Nanobody design against Neolewinella agarilytica pyridoxamine 5'-phosphate oxidase

The target is pyridoxamine 5'-phosphate oxidase from Neolewinella agarilytica, possibly one domain of it.

Target sequence: MSVLTLGGEKLWKRGWELLKRGAVDKRHDFNLAVLCSVTASLHPRSRTLVLRKALEEEGELWCYTDKRSEKAEAVNAGRDTLSWTFWSPRHNIQFNGSGRSHWLGAEESQQLFAALPRHSRKAYATLSAPGSPAVEGDSGLPTDWKKRNLAATNYAADNFGVLITHLTEVEILFLSRDGHQRLSAKRQPFRTWEFQWLVP

Starting binder, a 118-residue nanobody: QVQLQESGGGLVQAGGSLRLSCAGSGRTSSIYRMAWFRQAPGKEREFVSSIYWSEGYTVYRDSVKGRFTIARDNAANAVYLQMNSLKPEDTAVYYCAALRLSGTDYYWGQGTQVTVSS

Here is the predicted structure of the unmutated complex.
């Protein structure tokens, strides 16, 4: 029996199954994404970050980030269309999604920050903004970081934010020995997805 | 733990207006998003509009954009859907829904009937 080609709805559901697992399992290939943003001069910039939530019906992907970061500046300046790329060599699937992004409200963001253990707060706890010059690869954390209890890390909440991307365009690439498949999905006005097969 | 009660439905002629209300009670502190869905007979429940509770970010299905407005009243734990320029196609049971920061499932209200006659 030859390797069966996945149907458009099955490939779509498979991609979202991987996202949902990646959001909760740090070892899963889809736990990490490359997130792309655009500078004011229209230069693309990218970085790896952690997928925190994936909501299929809503078409949403969530990440935690430092509000002082370059990606945050892009969103705040109105360049809020972000692109997410996931790759799984285990499943031979690439998921690309893009859409407009916004910040979760401060009260809800504080609830999510409060739930973080101390070691997870490091990303938001540097004294200078991400990307600031540093001496000899210094982490930028307070010199007494290792001695701080959880409450002494609460200042990092001021830098913590949750970005939510509302996907409107998705492409899923599935690699197979019998031929690759590429599915395009575009959000339609009635909150449905229109599928189209593309040449890989 | 979260209870939602819709009100404001009824019969209206095409071109008319209605305002739906949804009051939330119970353990509402983790609600970050309130939404309206609708279901016509024989059809699947469909998204109409949502609002993020604290920041006020709104989303609309295109067929209602410009005609419907979602708003919230944080002090009253309430959301509203102002429906203008109603069409017979808007006839449905309208459901209020809430989503918590933890989990992915909506809490649903009981629904309120909206009927638009031609």
């Amino acid at each position: 029996m030859s390797v069966l080609t996945l149907g458009g709805e099955k490939l779509w559901k498979r991609g979202w199954e991987l996202l949902k697992r990646g959001a909760v399992d740090k070892r899963h290939d889809f736990n990490l994404a490359v997130l792309c943003s655009v500078t004011a001069s229209l230069h693309p910039r990218s970085r790896t970050l952690v997928l925190r939530k994936a909501l299929e019906e809503e078409g949403e992907l969530w990440c935690y980030t430092d509000k002082r970061s370059e990606k945050a500046e892009a969103v705040n300046a109105g360049r809020d269309t972000l692109s997410w790329t996931f790759w799984s060599p285990r499943h031979n699937i690439q998921f690309n999604g893009s859409g407009r992004s916004h910040w979760l409200g401060a009260e809800e963001s504080q609830q999510l920050f409060a739930a973080l253990p101390r070691h997870s707060r490091k990303a938001y706890a540097t004294l200078s903004a991400p990307g600031s010059p540093a001496v000899e690869g210094d982490s930028g954390l307070p010199t007494d970081w290792k001695k701080r209890n959880l409450a002494a890390t609460n200042y990092a909440a001021d830098n913590f934010g949750v970005l939510i991307t509302h996907l409107t365009e998705v492409e899923i690439l599935f690699l197979s020995r019998d031929g690759h498949q590429r599915l395009s999905a575009k959000r339609q006005p009635f909150r449905t997805w229109e599928f189209q097969w593309l040449v890989p | 733990q979260v209870q939602l009660q819709e009100s404001g439905g009824g019969l209206v002629q095409a071109g008319g207006s209605l305002r739906l209300s949804c009051a939330g009670s119970g353990r509402t502190s983790s609600i970050y998003r309130m939404a309206w869905f609708r279901q016509a007979p024989g059809k699947e429940r469909e998204f109409v509009s949502s609002i993020y509770w604290s920041e006020g970010y709104t989303v609309y299905r295109d067929s209602v954009k410009g005609r419907f407005t979602i708003a919230r009243d944080n002090a009253a734990n309430a959301v509203y859907l102002q429906m203008n320029s109603l069409k017979p196609e808007d006839t449905a049971v309208y459901y209020c829904a809430a989503l918590r920061l933890s989990g992915t499932d909506y809490y649903w209200g009981q629904g309120t009937q909206v009927t638009v006659s031609s």

The site spans strands (K53, L55, E60, W62, H102, W103, I164, H166), helices (E58, A106, E107, E108, Q111, L112) and loops (L104, G105, P189, F190). Numbering runs sequentially along each chain and follows no antibody scheme. All structures and outcomes here are computed, not measured. Each trial is compared with the baseline, the best design so far. Swaps are always in the binder.

Trial 1. R33S changes a CDR1 arginine that lies against target E58, forms a salt bridge with E60 and sits near the like charge of R191. The swap is predicted to be deleterious. Serine only grazes E58, and binder R61 leaves target F190. The salt bridge probably outweighs any repulsion from R191.

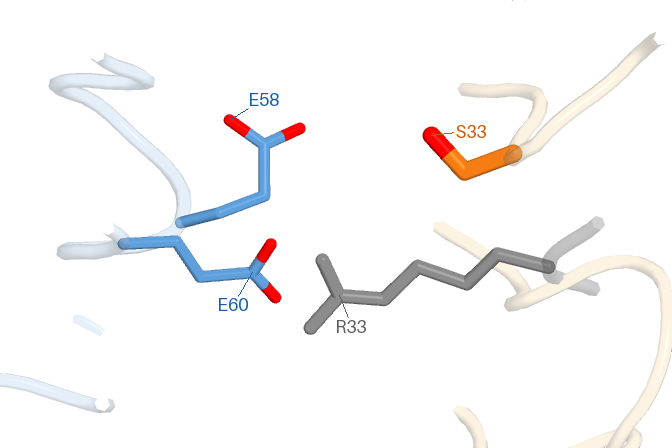
R33S beside target E58 and E60, with the old side chain gray, the new one orange and target residues blue. Dashes in these pictures mark polar contacts in a single prediction; the text counts only contacts that most of the models share.

Trial 2. Y52H alters a CDR2 tyrosine that hydrogen-bonds to target E60 and rests on H102, I164 and H166. The variant is a far poorer predicted binder and cannot be placed reliably. A smaller, more polar ring may fill this patch badly.

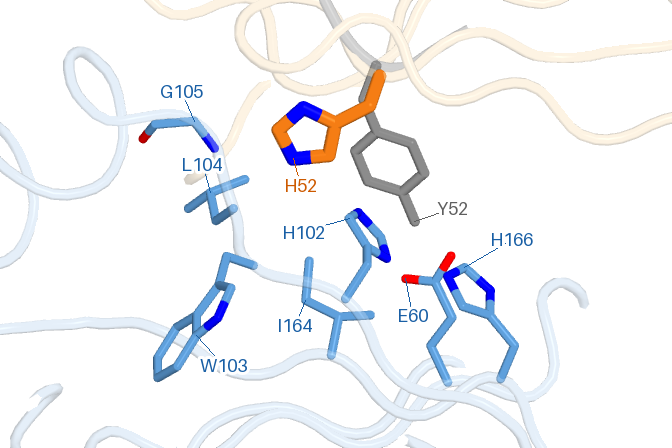
Y52H overlaid on the baseline pose, near target E60, H102, I164 and H166.

Trial 3. L99R replaces a CDR3 leucine that only brushes target E58. This is predicted to be beneficial, and R99 joins the baseline. Arginine forms a salt bridge with E58 and lies against L55, so its reach and charge likely suit this acidic edge. Binder F37 also meets target E57, while binder Y32 and R61 lose L104 and F190, respectively.

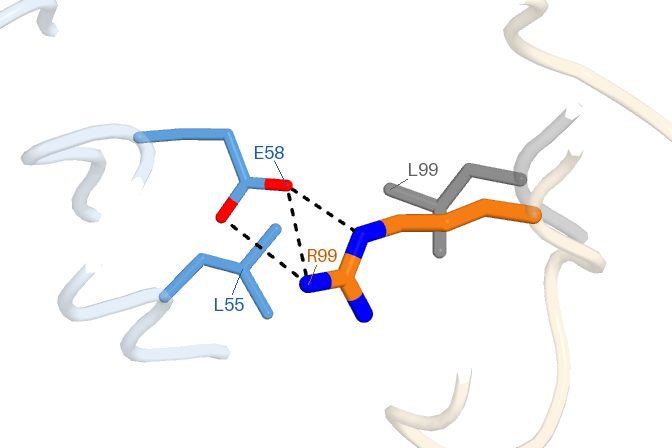
L99R with target L55 and E58.

Trial 4. S54E changes a CDR2 serine that hydrogen-bonds to target E108. By the score it is far inferior, and no dependable pose emerges. Glutamate cannot donate that side-chain bond and would probably be repelled by E107 and E108.

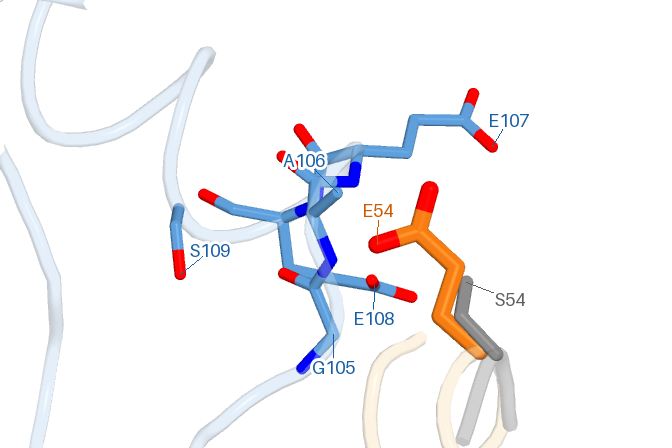
S54E overlaid on the baseline pose, beside target G105 through S109.

Trial 5. Y57E replaces a CDR2 ring that rests on target H102 and H166. The swap is predicted to be strongly deleterious, leaving the binder's placement uncertain. A flexible acid is presumably a poor substitute for a flat surface against the histidines.

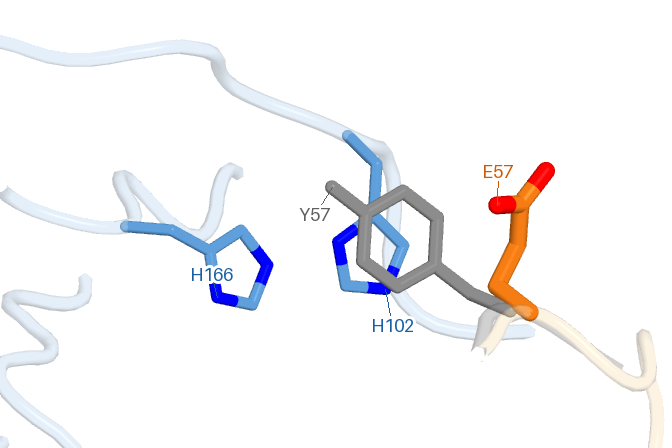
Y57E overlaid on the baseline pose, with target H102 and H166.

Trial 6. L101V shortens a CDR3 leucine that contacts target E108, Q111 and L112 and whose backbone hydrogen-bonds to K53. The result is a poorer predicted binder. Valine keeps the other contacts but loses Q111, suggesting that reach matters here. Gains elsewhere, including a salt bridge from binder R33 to target E58, do not compensate.

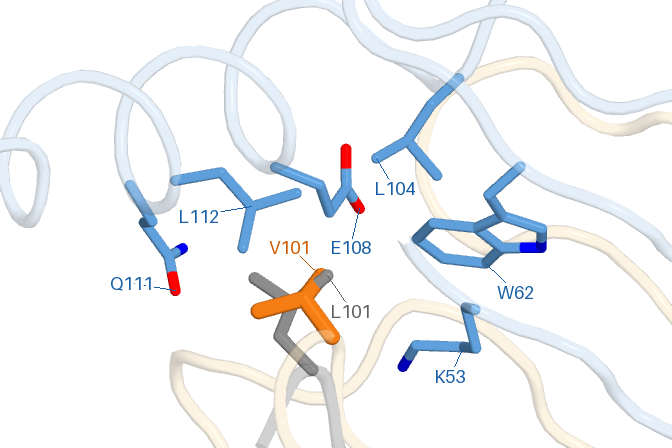
L101V among target K53, W62, E108, Q111 and L112.

Trial 7. E55D shortens a CDR2 glutamate that lies along target H102, L104 and G105, hydrogen-bonds to H102 and the G105 backbone, and sits close to the like charge of E108. The variant is far inferior by the score, with no trustworthy pose. Aspartate may keep the repulsion while falling short of the bonds that offset it.

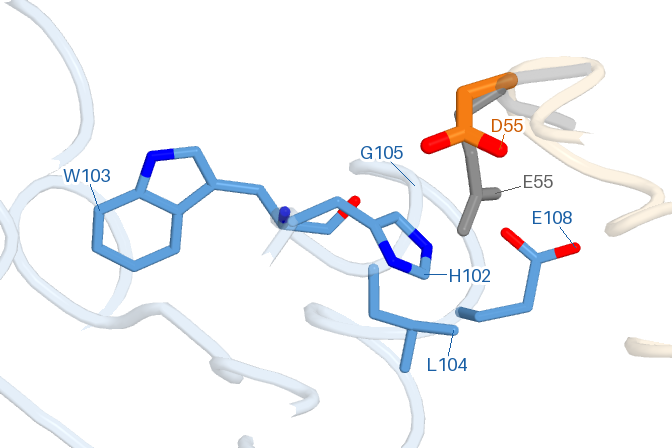
E55D overlaid on the baseline pose, near target H102, L104, G105 and E108.

Trial 8. S30F puts a ring in place of a CDR1 serine that skims target Q111. It is predicted to be deleterious. Phenylalanine settles against Q111, but binder E55 loses its close fit with target H102. The added bulk may shift the binder, though the contacts do not settle the cause.

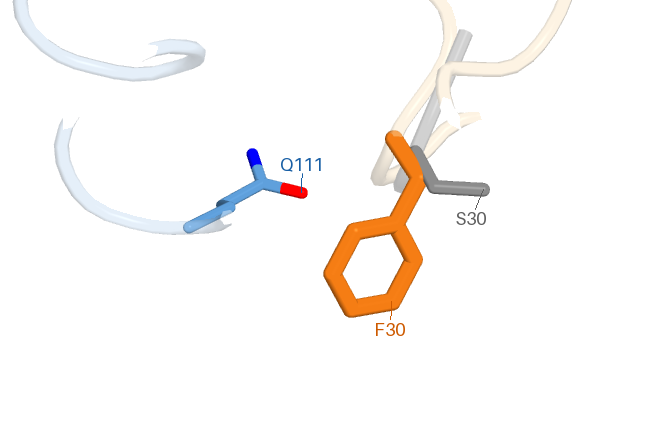
S30F next to target Q111.

Trial 9. S54D returns to the serine that hydrogen-bonds to target E108. This variant is a much poorer predicted binder, and its position is unresolved. With both acids faring alike, charge is a likelier problem than length.

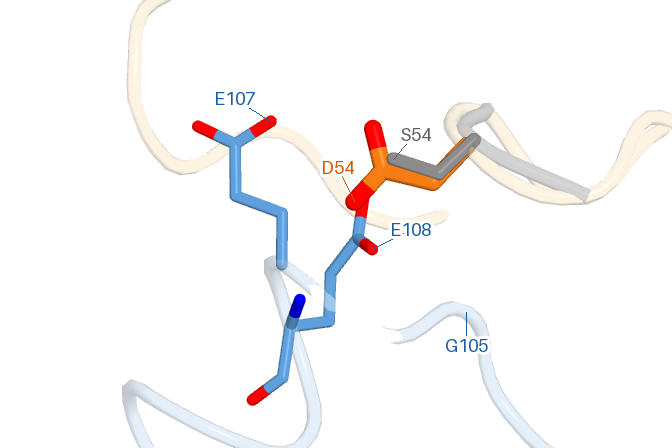
S54D overlaid on the baseline pose, with target G105, E107 and E108.

Trial 10. Y52I substitutes a branched aliphatic chain for the tyrosine that meets target E60, H102, I164 and H166. The swap is predicted to be highly deleterious. Isoleucine only brushes L104, E108 and I164, and binder E55 no longer lies along target H102, L104 and G105. Despite new polar contacts elsewhere, hydrophobicity without the ring's shape seems insufficient.

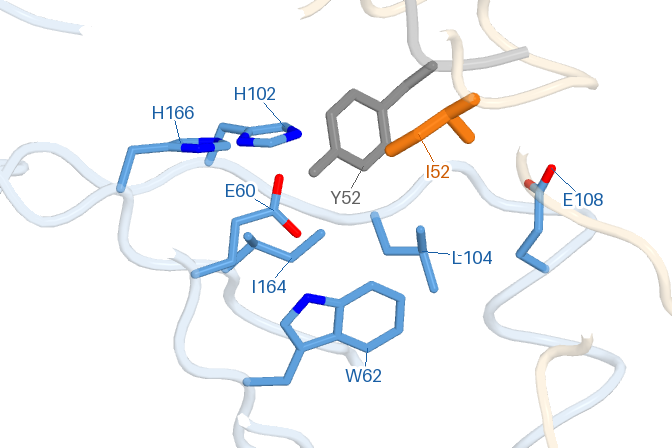
Y52I amid target E60, H102, L104, E108, I164 and H166.

Trial 11. I31L changes a CDR1 residue in marginal contact with target E108. The predicted effect is neutral, so I31 stays. Leucine is just as peripheral, which probably explains the tolerance. Binder S63 gains contact with target F190, while binder G103 loses its backbone bond to K53.

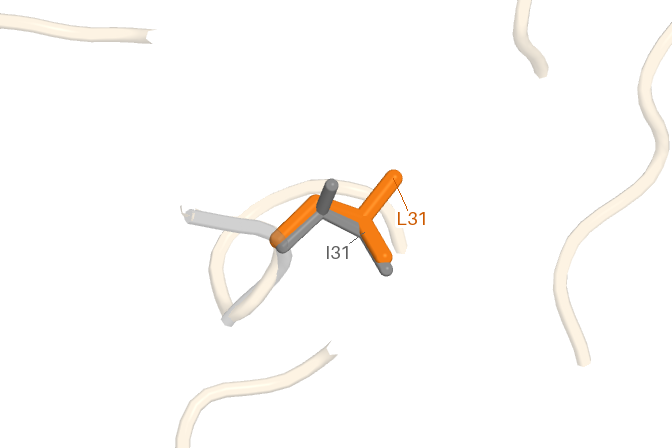
I31L, with no target residue close enough to draw.

Trial 12. E55S removes the acid that hydrogen-bonds to target H102 and G105 and sits near E108. The variant is superior by the score, and S55 is carried forward. Serine only grazes W103 and G105. Binder Y32 regains target L104, R33 forms a salt bridge with E58 and S54 meets G105, though Y57 leaves H166. Taken with E55D, this suggests that negative charge here costs more than glutamate's bonds return.

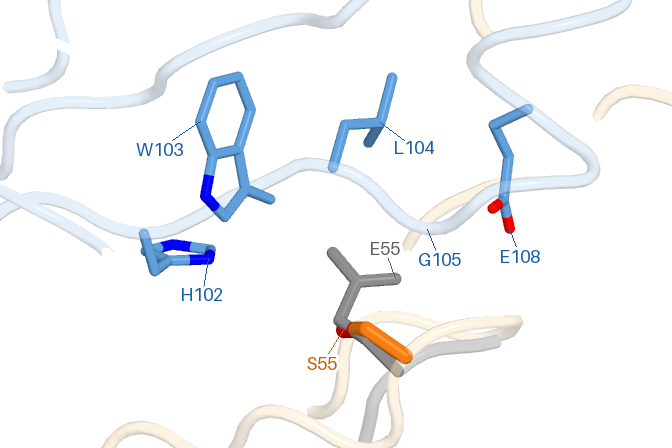
E55S near target H102, W103, L104, G105 and E108.

Trial 13. Y32G strips away a CDR1 side chain that nestles against target W62, L104 and E108. Predicted binding is far poorer, and the complex cannot be modelled with confidence. Glycine likely leaves a gap over the hydrophobic residues and may loosen the loop.

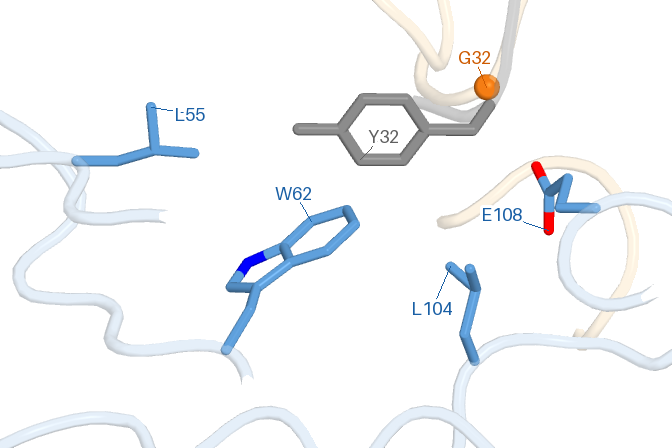
Y32G with target L55, W62, L104 and E108.

Trial 14. G103S adds a side chain to a CDR3 glycine whose backbone hydrogen-bonds to target K53. The swap is predicted to be neutral and is not kept. Serine makes only faint contact with K53, so that bond appears dispensable.

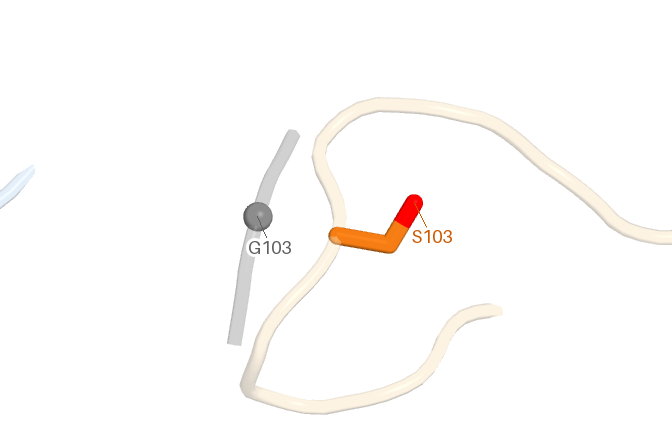
G103S, with no target residue within drawing range.

Trial 15. Y52F removes the hydroxyl from the tyrosine that hydrogen-bonds to target E60 and rests on H102, I164 and H166. The variant is level with the baseline by the score, and Y52 remains. Phenylalanine loses E60, keeps the ring contacts and adds L104. Binder Y57 regains target H166, while Y32 loses L104. Set beside histidine and isoleucine, this points to the six-membered aromatic ring as what counts.

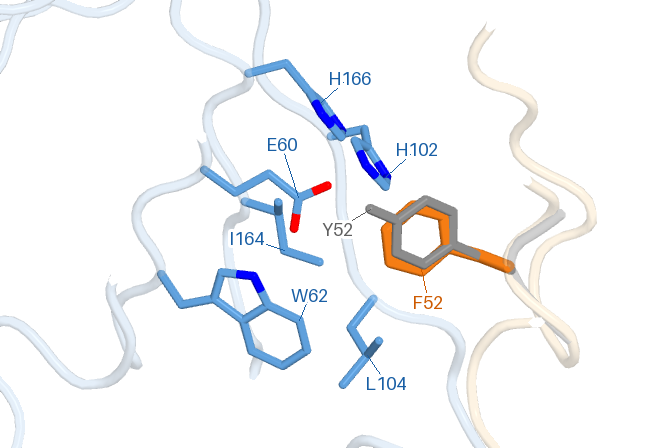
Y52F with target E60, H102, L104, I164 and H166.

Trial 16. S30T+I31E changes neighboring CDR1 residues that lightly touch target Q111 and E108, respectively. The pair is predicted to be strongly deleterious. Neither new residue holds a consistent contact, and binder Y32 loses target W62, L104 and E108. An acid near E108 may push the loop away, but neither swap is tested alone.

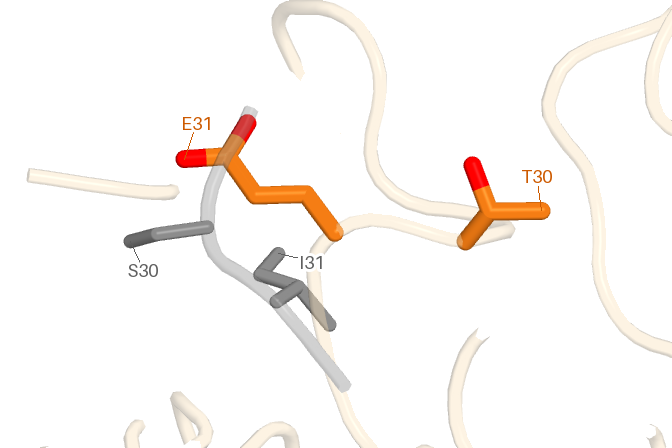
S30T+I31E, with the old binder overlaid on the new pose and no target residue close enough to draw.

Trial 17. W53L shrinks a CDR2 tryptophan that just reaches target E108. The change is neutral in the prediction, and W53 stays. Leucine makes the same slight contact, while binder Y32 loses target L104. The large ring apparently adds little to this interface.

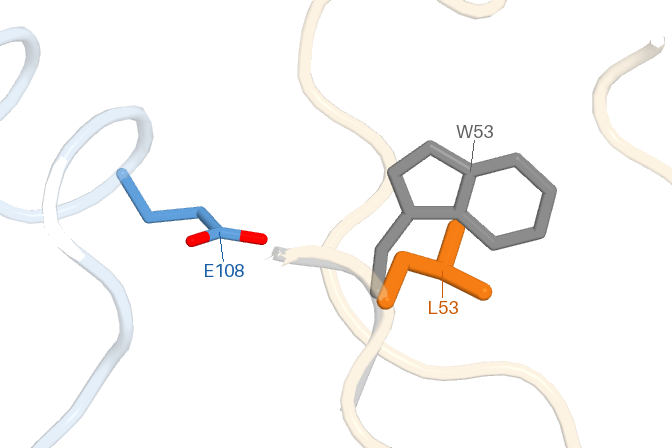
W53L beside target E108.

Trial 18. S54T+Y106W pairs a CDR2 swap with one in CDR3. Binder S54 lies against target G105 and hydrogen-bonds to E108 through side chain and backbone, while binder Y106 rests on E58 and hydrogen-bonds to it. The variant is a better predicted binder, and both swaps are kept. T54 retains serine's contacts and also lies against E107 and hydrogen-bonds to it. W106 keeps the bond to E58 but not the close fit. Binder R33 loses its bridge to E58, and R99 leaves L55. A neutral hydroxyl plausibly suits the acidic helix, but the gain cannot be assigned to either swap.

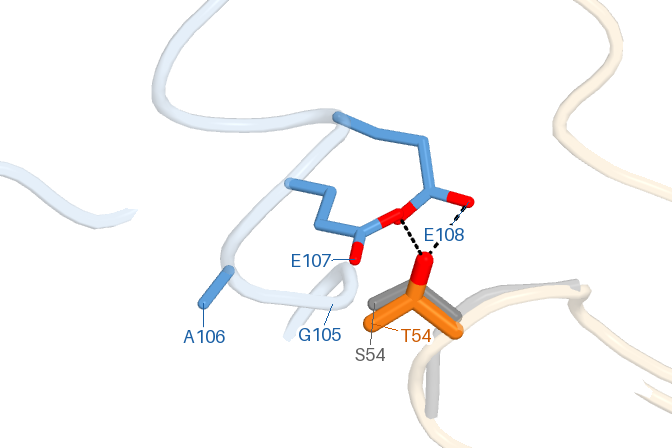
S54T against target G105, A106, E107 and E108.

The best design overall is S54T+E55S+L99R+Y106W. It is far superior to the start by the score, and its interface is predicted with confidence.

Final sequence: QVQLQESGGGLVQAGGSLRLSCAGSGRTSSIYRMAWFRQAPGKEREFVSSIYWTSGYTVYRDSVKGRFTIARDNAANAVYLQMNSLKPEDTAVYYCAARRLSGTDWYWGQGTQVTVSS

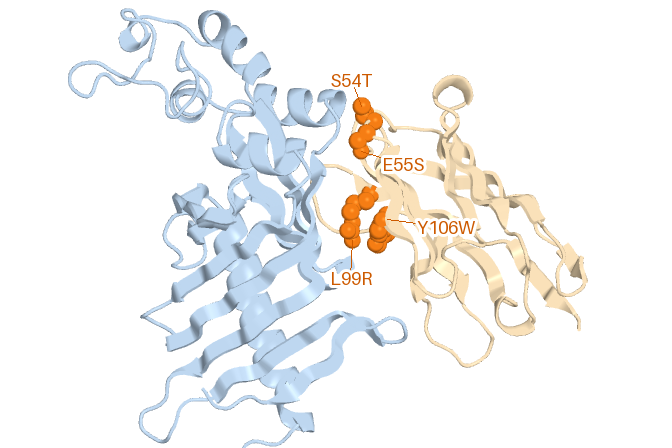
The final complex, with the target pale blue, the binder pale orange and side chains that differ from the start as orange spheres.

Against this target, the predictions favor aromatic rings over the strands and adjoining loop: binder Y32 on target W62 and L104, tyrosine or phenylalanine at binder 52 on H102, I164 and H166, and binder Y57 on H102. They prefer leucine to valine at binder 101, where it reaches target Q111 as well as W62, E108 and L112.

The acidic residues are best met with positive charge or neutral hydrogen-bond donors. The favored design sets binder R33 against target E60, R99 and W106 against E58, and T54 against E107 and E108, with a small, uncharged serine at binder 55. Positions 31, 53 and 103 tolerate the modest swaps tried.

The predictions argue against acids at binder 54, 55 and 57, and possibly 31. They also disfavor a bulky ring at 30, histidine or isoleucine at 52, and trimming away the side chains of Y32 or R33.